The target was a bacterial HEPN domain-containing protein.

Target sequence: MSNLDEILTLTLKKANDKLKAAKIDLENNLYDDSASRSYYAVYHFISAILLTKELSFSSHNQTLGAFNKEFVHQGIFPKNFTKMIYQLFSARETGDYDIRSDINKEKAVQYLDNASIIVAEIHKYLTDQGFIK

Starting minibinder sequence: NEEIEELEERIRELAEELEQLIEMLDEIGEDDDDDREVRRQLRVDIIATQISLAIAEAILRRLQ

Modelled complex:
């Protein structure tokens, strides 16, 4: 197992753990926390897939922008991923830092579903390309 | 000077962030209400980044 294979495998596990935590938060009516965990599952896995292009950034916006440029714009993932990812980012900003947050159950469910789709598609890509088993 | 070099690096990072936010805005459609809200929030983030960049540039000018 290469170092990259190990990093990607461990990051996938952490993303799935975050999705599990987001579902638990959702079931306990903790919608802001669920949204934040949904975002971080995607963010960490996007950071990991960028390593296949030897790219790494400290900024969330640079990380999301690079993923859009290198993967979504190139047609590797559906064009609506750009909107879905930015919605997750915005929800995390609101839920973590805005005392007026109004994330309801319907929104939190949608964020978790979208995060699950993105993580699954990135996982499939990494497996298909031979980066992980 | 370390202070100046760190500030120059931050300015480059903010400029790259701004470019990427503008590219993301260009890729969001106008097909539904969700698209409109995403575009509105992106414009807010763009303005915030522009302000941060202007402040960093002003500080750099004072240090030189």
């Amino acid at each position: 197992m290469s170092n990259l294979d190990e990093i990607l495998t461990l990051t996938l596990k952490k993303a799935n753990d975050k999705l599990k935590a987001a579902k638990i938060d959702l079931e306990n009516n903790l919608y802001d926390d669920s949204a934040s965990r949904s975002y971080y599952a995607v963010y960490h896995f996007i950071s990991a897939i960028l390593l296949t292009k030897e790219l790494s950034f400290s900024s969330h916006n640079q990380t999301l922008g690079a993923f859009n440029k290198e993967f979504v714009h190139q047609g590797i993932f559906p064009k609506n991923f750009t909107k879905m990812i930015y919605q997750l980012f915005s929800a995390r900003e609101t839920g973590d830092y805005d005392i007026r947050s109004d994330i309801n159950k319907e929104k939190a469910v949608q964020y978790l579903d979208n995060a699950s789709i993105i993580v699954a598609e990135i996982h499939k890509y990494l497996t298909d390309q031979g980066f992980i088993k | 000077n370390e202070e100046i070099e760190e500030l120059e690096e931050r300015i480059r990072e903010l400029a790259e962030e701004l470019e990427q936010l503008i590219e993301m805005l260009d890729e969001i459609g106008e097909d539904d209400d969700d698209d409109r809200e995403v575009r509105r929030q992106l414009r807010v983030d763009i303005i915030a980044t522009q302000i941060s960049l202007a402040i960093a540039e002003a500080i750099l000018r004072r240090l030189q």

All structures and outcomes here were predicted by a model, and none was measured in an experiment.

## Variant 1

The starting binder, the first template, received four edits: glutamine 20 to phenylalanine, glutamate 27 to leucine, isoleucine 28 to tyrosine and leucine 42 to tyrosine. The variant ranked worse and was dropped. The edits spanned both helices and the connecting loop, but neither design was placed reliably on the target, so no contacts could be compared.

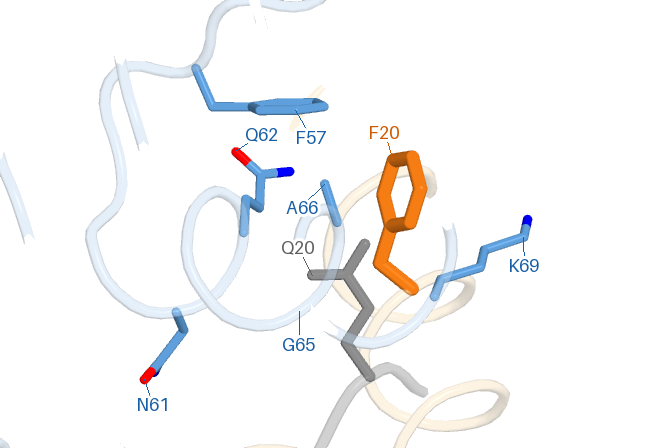
Glutamine 20 to phenylalanine, with the old side chain gray, the new one orange, and target residues, including Phe57, Asn61 and Gln62, blue. Throughout, dashed lines are the polar contacts of just the one model drawn; the description keeps to bonds found in a majority of the models.

## Variant 2

Changing glutamate 17 to glutamine, aspartate 32 to asparagine and leucine 42 to phenylalanine gave a poorer predicted binder, which was discarded. Removing negative charges from the binder's first helix and loop, and adding a ring to its second helix, left its position on the target unresolved.

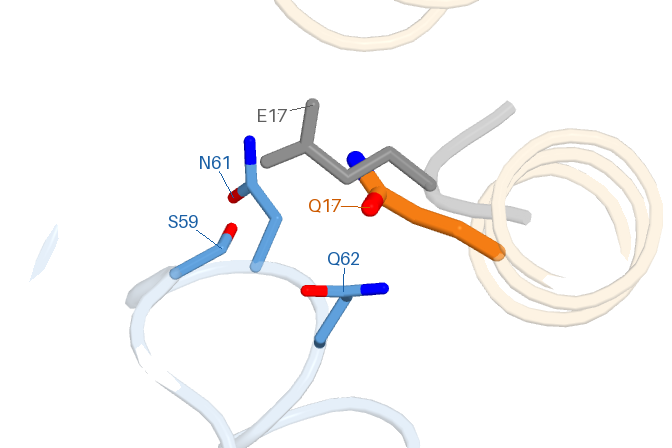
Glutamate 17 to glutamine, beside target Ser59, Asn61 and Gln62.

## Variant 3

With glutamate 27 to glutamine and leucine 42 to tyrosine, one edit in each helix, predicted affinity decreased. There was no trustworthy interface to explain why, and the template stayed.

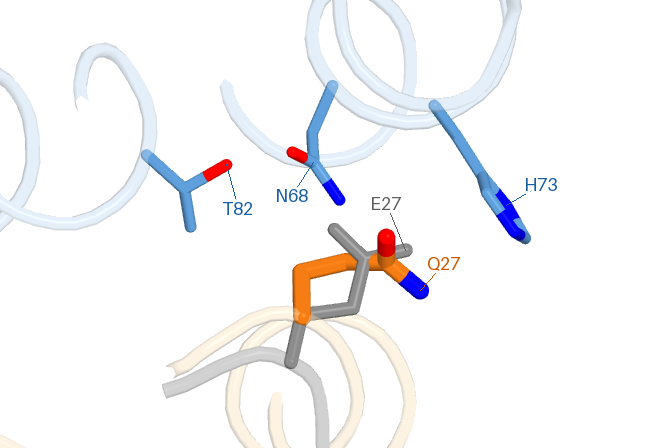
Glutamate 27 to glutamine, near target Asn68, His73 and Thr82.

## Variant 4

Leucine 21 to phenylalanine and glutamate 27 to glutamine, both in the first helix, left the ranking about level and were not kept. The binding mode remained uncertain.

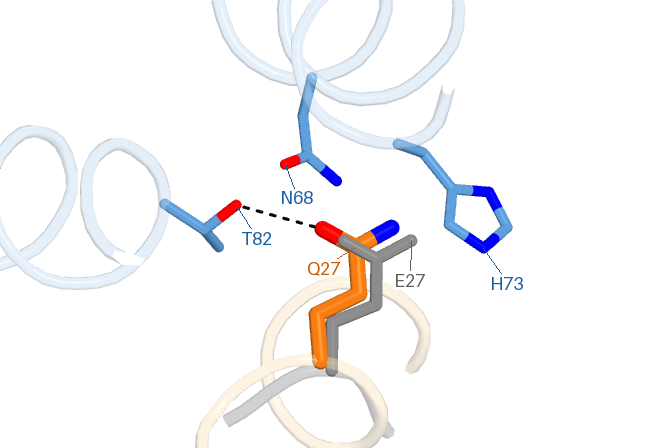
Target Asn68, His73 and Thr82 around the edit of glutamate 27 to glutamine.

## Variant 5

This variant combined glutamate 17 to glutamine with three second-helix edits: aspartate 35 to leucine, glutamine 41 to alanine and leucine 42 to phenylalanine. It underperformed in silico and was set aside, again without a dependable placement. Every variant so far that put a ring in place of binder Leu42 had ranked worse, although none isolated that edit.

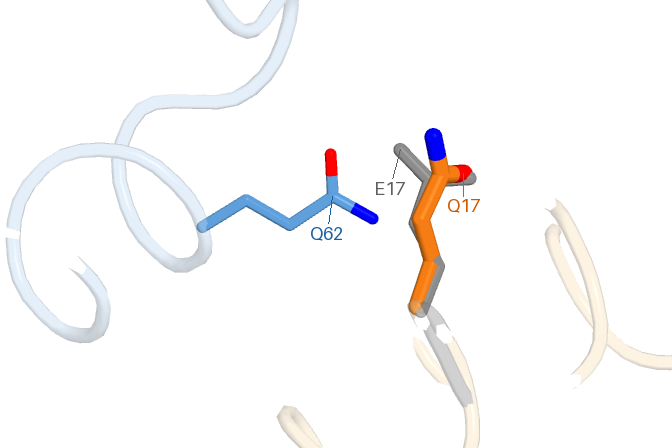
Glutamate 17 to glutamine near target Gln62, with the old binder laid onto the new pose.

## Variant 6

Glutamate 16 to tyrosine, glutamine 20 to asparagine, glutamate 27 to alanine and valine 38 to glutamate made the design less likely to bind, by the model. These edits, mostly in the first helix, produced no settled complex to interpret. The starting design remained the template.

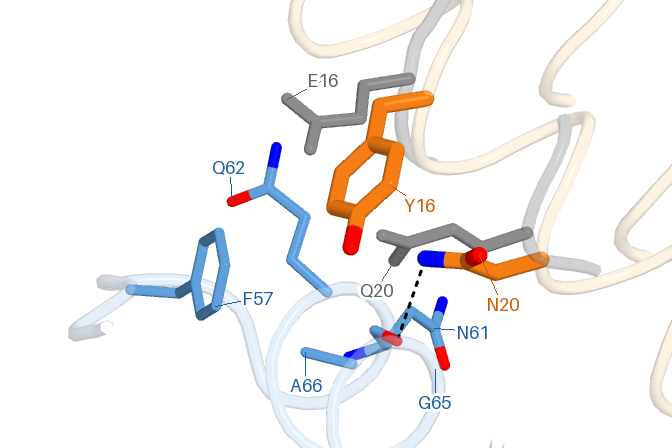
Glutamine 20 to asparagine and glutamate 16 to tyrosine, near target Phe57, Asn61 and Gln62.

## Variant 7

After glutamine 20 to methionine and aspartate 35 to asparagine, predicted affinity increased, and this variant became the template.

The binder now had a well-defined place on the target. Its Met20, in the first helix, lay against target Asn61, Leu64 and Phe89, while its Asn35, in the second, hydrogen-bonded to target Lys83. A flexible, nonpolar methionine plausibly suited the leucine and phenylalanine surface better than a polar glutamine, though the two edits were not separated.

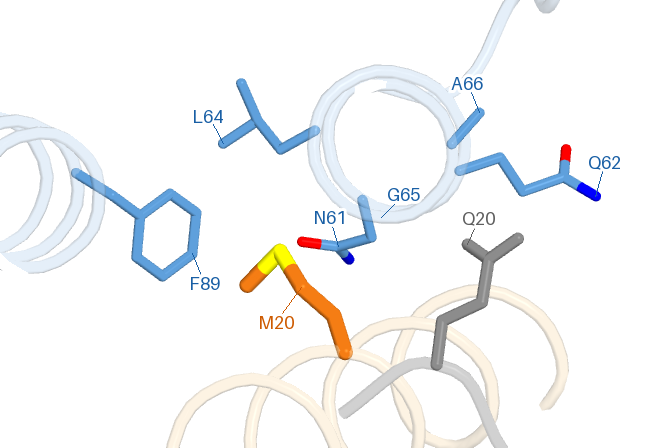
Glutamine 20 to methionine, among target residues including Asn61, Leu64 and Phe89.

## Variant 8

The edits were glutamate 13 to tyrosine, glutamate 16 to aspartate, methionine 24 to phenylalanine and valine 38 to threonine. The variant outperformed the template in silico, and all four were carried forward.

In the binder's first helix, Tyr13 kept a backbone hydrogen bond to target Asn61 and added a hydrogen bond to target Glu93. Binder Asp16 still rested against target Gln62 but lost the longer glutamate's hydrogen bond to target Ser59. Binder Met24 had touched target Thr82 and Tyr86, and the broader phenylalanine also covered target Leu64 and Asn68.

In the second helix, binder Thr38 retained valine's packing against target Lys83 and Tyr86 and gained a hydrogen bond to target Gln87, consistent with a similar shape bearing a hydroxyl. Elsewhere, binder Glu23 formed a salt bridge with target Lys69, and binder Glu27 settled against target Asn68 and Val72. Any of these gains could have contributed.

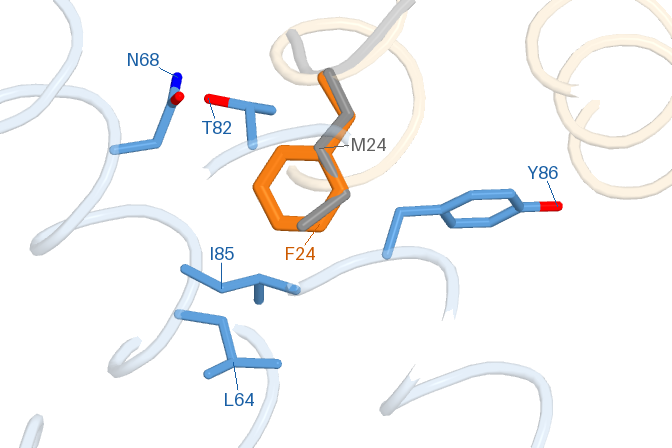
Methionine 24 to phenylalanine, with target Leu64, Asn68, Thr82, Ile85 and Tyr86.

## Variant 9

Glutamate 23 to glycine, glutamate 27 to aspartate and arginine 62 to alanine yielded a better predicted binder, which took over as the template.

Binder Gly23 gave up the salt bridge to target Lys69 and only grazed target Asn68. At the end of the first helix, binder Asp27 kept its predecessor's hydrogen bond to target His73 and its packing against target His73 and Thr82. It no longer reached target Val72, but packing against target Asn68 became a hydrogen bond. Binder Asp34 also gained a salt bridge to target Lys83, while binder position 62 had no lasting contact before or after. The new polar interactions may have outweighed those lost.

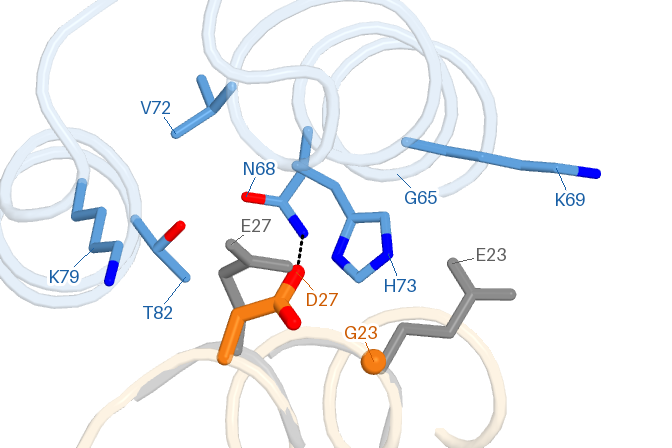
Glutamate 27 to aspartate and glutamate 23 to glycine, near target Asn68, Lys69, Val72 and His73.

## Variant 10

With aspartate 16 to leucine and asparagine 35 to aspartate, the design ranked worse, and neither edit was kept.

Binder Leu16 touched target Gln62 as aspartate had, and binder Asp35 turned a hydrogen bond with target Lys83 into a salt bridge. The contacts alone did not explain the decline. Since binder Asp34 already paired with that lysine, an adjacent acid may have added repulsion, or leucine may have suited its polar surroundings poorly.

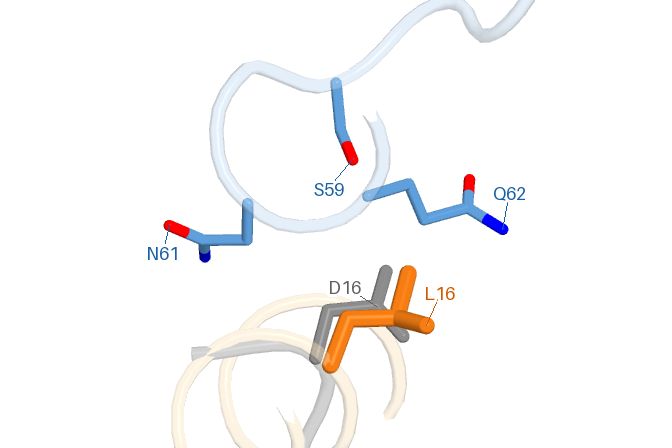
Aspartate 16 to leucine, beside target Ser59, Asn61 and Gln62.

## Variant 11

Phenylalanine 24 to isoleucine was paired with aspartate 45 to glutamate. Predicted affinity decreased sharply, so the template was retained.

Binder Phe24 had nestled among target Leu64, Asn68, Thr82 and Tyr86, and binder Asp45 had hydrogen-bonded to the same tyrosine from the second helix. The variant could not be placed with confidence. A smaller, branched isoleucine may have underfilled the ring's space, or the longer glutamate may have disturbed the hydrogen bond.

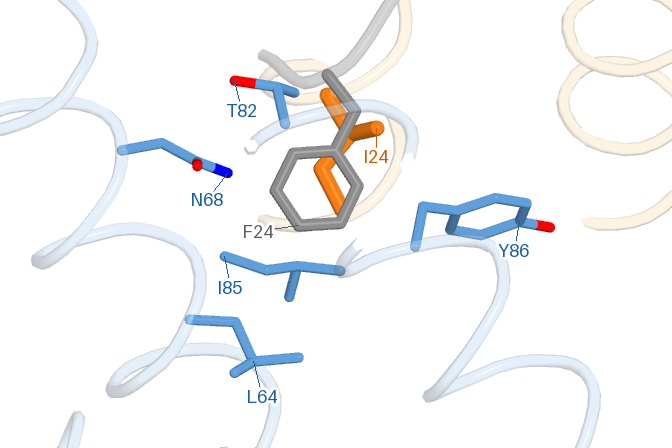
Phenylalanine 24 to isoleucine, facing target Leu64, Asn68, Thr82 and Tyr86.

## Variant 12

Aspartate 16 to glutamate and aspartate 34 to phenylalanine produced a poorer predicted binder, which was not adopted.

Binder Glu16 recovered the hydrogen bond to target Ser59 and stayed against target Gln62. However, binder Phe34 made a backbone hydrogen bond to target Lys83 in place of the salt bridge, and binder Asn35 lost its hydrogen bond to that lysine. The losses around the lysine probably outweighed the gain at the serine.

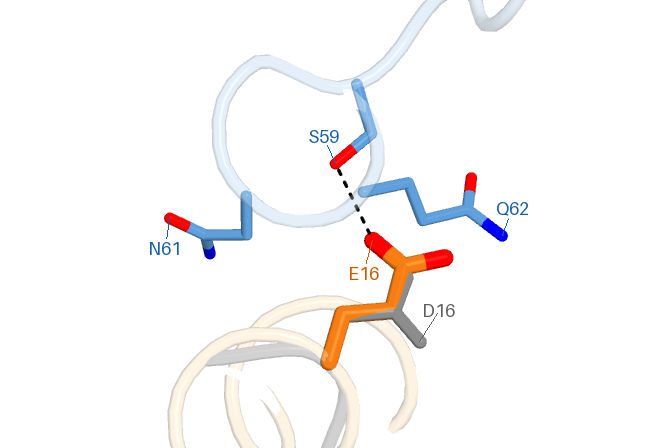
Aspartate 16 to glutamate, next to target Ser59, Asn61 and Gln62.

## Variant 13

Glutamate 17 to lysine and isoleucine 22 to threonine, both in the first helix, made the design more likely to bind, by the model. It became the template.

Binder Glu17 had simply leaned on target Asn61. Lysine kept that contact, lay along target Phe89 and formed a salt bridge with target Glu93. The hydrogen bond from binder Tyr13 to that glutamate, absent in the preceding template, reappeared. Binder position 22 made no persistent contact either way, so the charge reversal near a target acid was the likelier cause, though it was not tested alone.

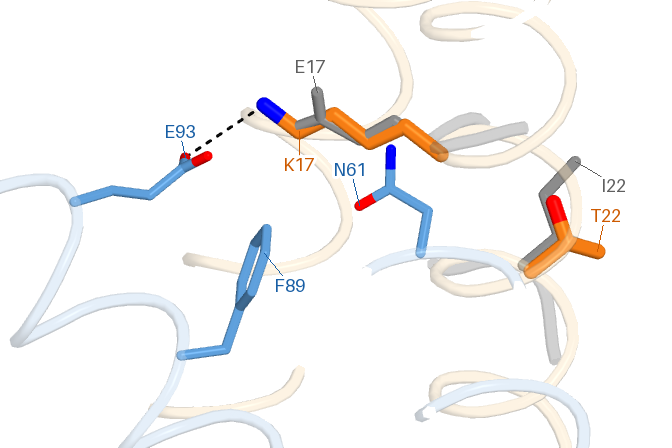
Glutamate 17 to lysine and isoleucine 22 to threonine, with target Asn61, Phe89 and Glu93.

## Variant 14

This variant carried lysine 17 to arginine, phenylalanine 24 to leucine, isoleucine 28 to alanine and aspartate 45 to proline. It ranked far worse and was dropped.

No reliable binding mode remained. In the template's loop, Ile28 had rested against target Thr82 and Lys83, so shrinking both it and binder Phe24 probably removed useful packing. Proline could not reproduce aspartate's side-chain hydrogen bonding near target Tyr86 and may have distorted the second helix. The effects could not be separated.

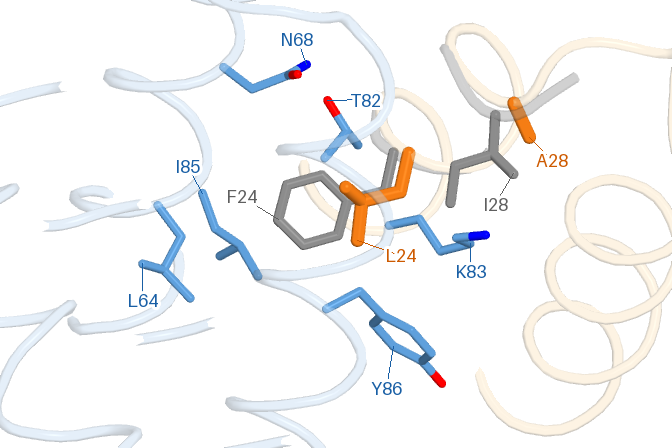
Phenylalanine 24 to leucine and isoleucine 28 to alanine, near target Leu64, Thr82, Lys83 and Tyr86.

## Variant 15

Glutamate 9 to alanine and isoleucine 11 to valine left predicted affinity essentially unchanged, and the template stood. Both positions lay early in the first helix and had no stable target contact before or after, consistent with the neutral result.

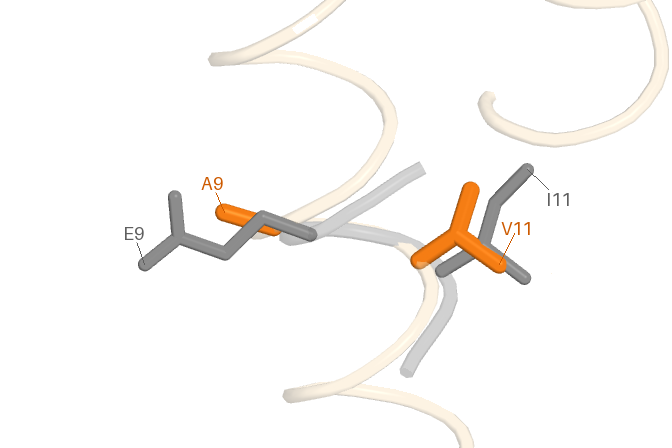
Glutamate 9 to alanine and isoleucine 11 to valine, with no target residue close enough to draw.

## Variant 16

With phenylalanine 24 to histidine and isoleucine 28 to serine, the variant underperformed in silico by a wide margin and was discarded.

The old side chains had together covered target Leu64, Asn68, Thr82, Lys83 and Tyr86, and without them the model found no convincing placement. Histidine kept a ring, but both replacements were smaller and more polar, suggesting that this patch favored nonpolar bulk.

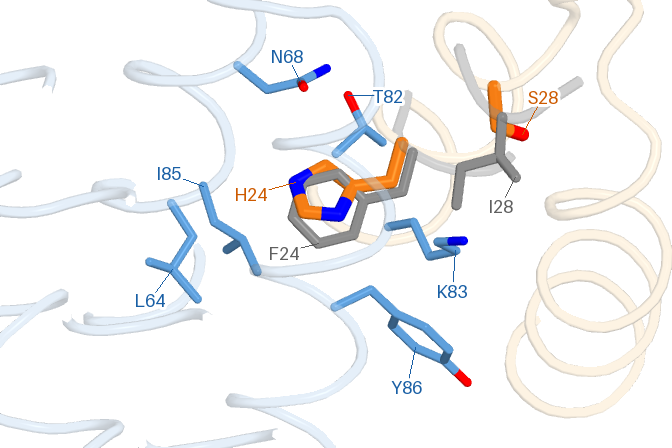
Phenylalanine 24 to histidine and isoleucine 28 to serine, facing target Leu64, Thr82, Lys83 and Tyr86.

## Variant 17

Aspartate 16 to leucine, lysine 17 to glutamate, isoleucine 28 to aspartate and threonine 38 to valine gave a much poorer predicted binder. The template was kept.

The complex again became uncertain. The edits removed the charge that had paired with target Glu93, the hydroxyl near target Gln87 and the nonpolar side chain against target Thr82 and Lys83. Binder Leu16, Glu17 and Val38 had each appeared in well-defined complexes, which cast suspicion on binder Asp28, although accumulated losses were also plausible.

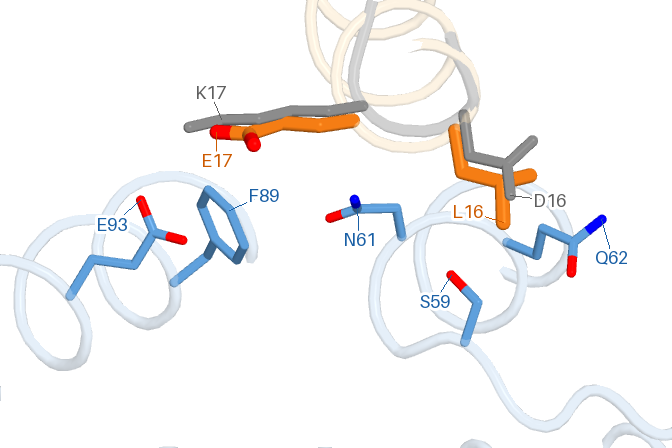
Aspartate 16 to leucine and lysine 17 to glutamate near target Gln62, Phe89 and Glu93, with the variant laid onto the earlier design's pose.

## The final design

Variant 13 was the best overall. It carried the edits of variants 7, 8, 9 and 13, ranked far better than the start and had a confidently predicted interface.

Final sequence: NEEIEELEERIRYLADKLEMLTGFLDDIGEDDDDNRETRRQLRVDIIATQISLAIAEAILRALQ

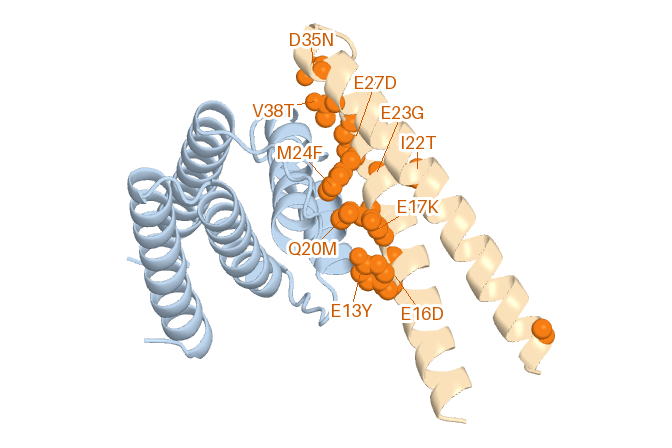
The whole final complex, with the target pale blue, the binder pale orange and side chains that differ from the start as orange spheres.

## What the target wants from a binder

The predictions favored a nonpolar center: methionine at binder position 20 against target Leu64 and Phe89, phenylalanine at 24 against target Leu64 and Tyr86, and isoleucine at 28 against target Thr82 and Lys83. Binder Leu21 and Leu42 also pressed against target Tyr86, and binder Asp45 hydrogen-bonded to it.

Around that center, they favored matched polar partners. Binder Tyr13 and Lys17 met target Glu93, binder Asp16 lay against target Gln62, and binder Asp27 hydrogen-bonded to target Asn68 and His73. An acid at binder position 34, a neutral amide at 35 and a small hydroxyl side chain at 38 together engaged target Lys83 and Gln87.

The predictions most strongly disfavored variants with smaller or more polar residues at binder positions 24 and 28, or with binder Asp45 replaced. Acids at binder positions 17 and 35, and loss of the acid at 34, also accompanied poorer rankings. Because every variant combined edits, each of these preferences remained an inference.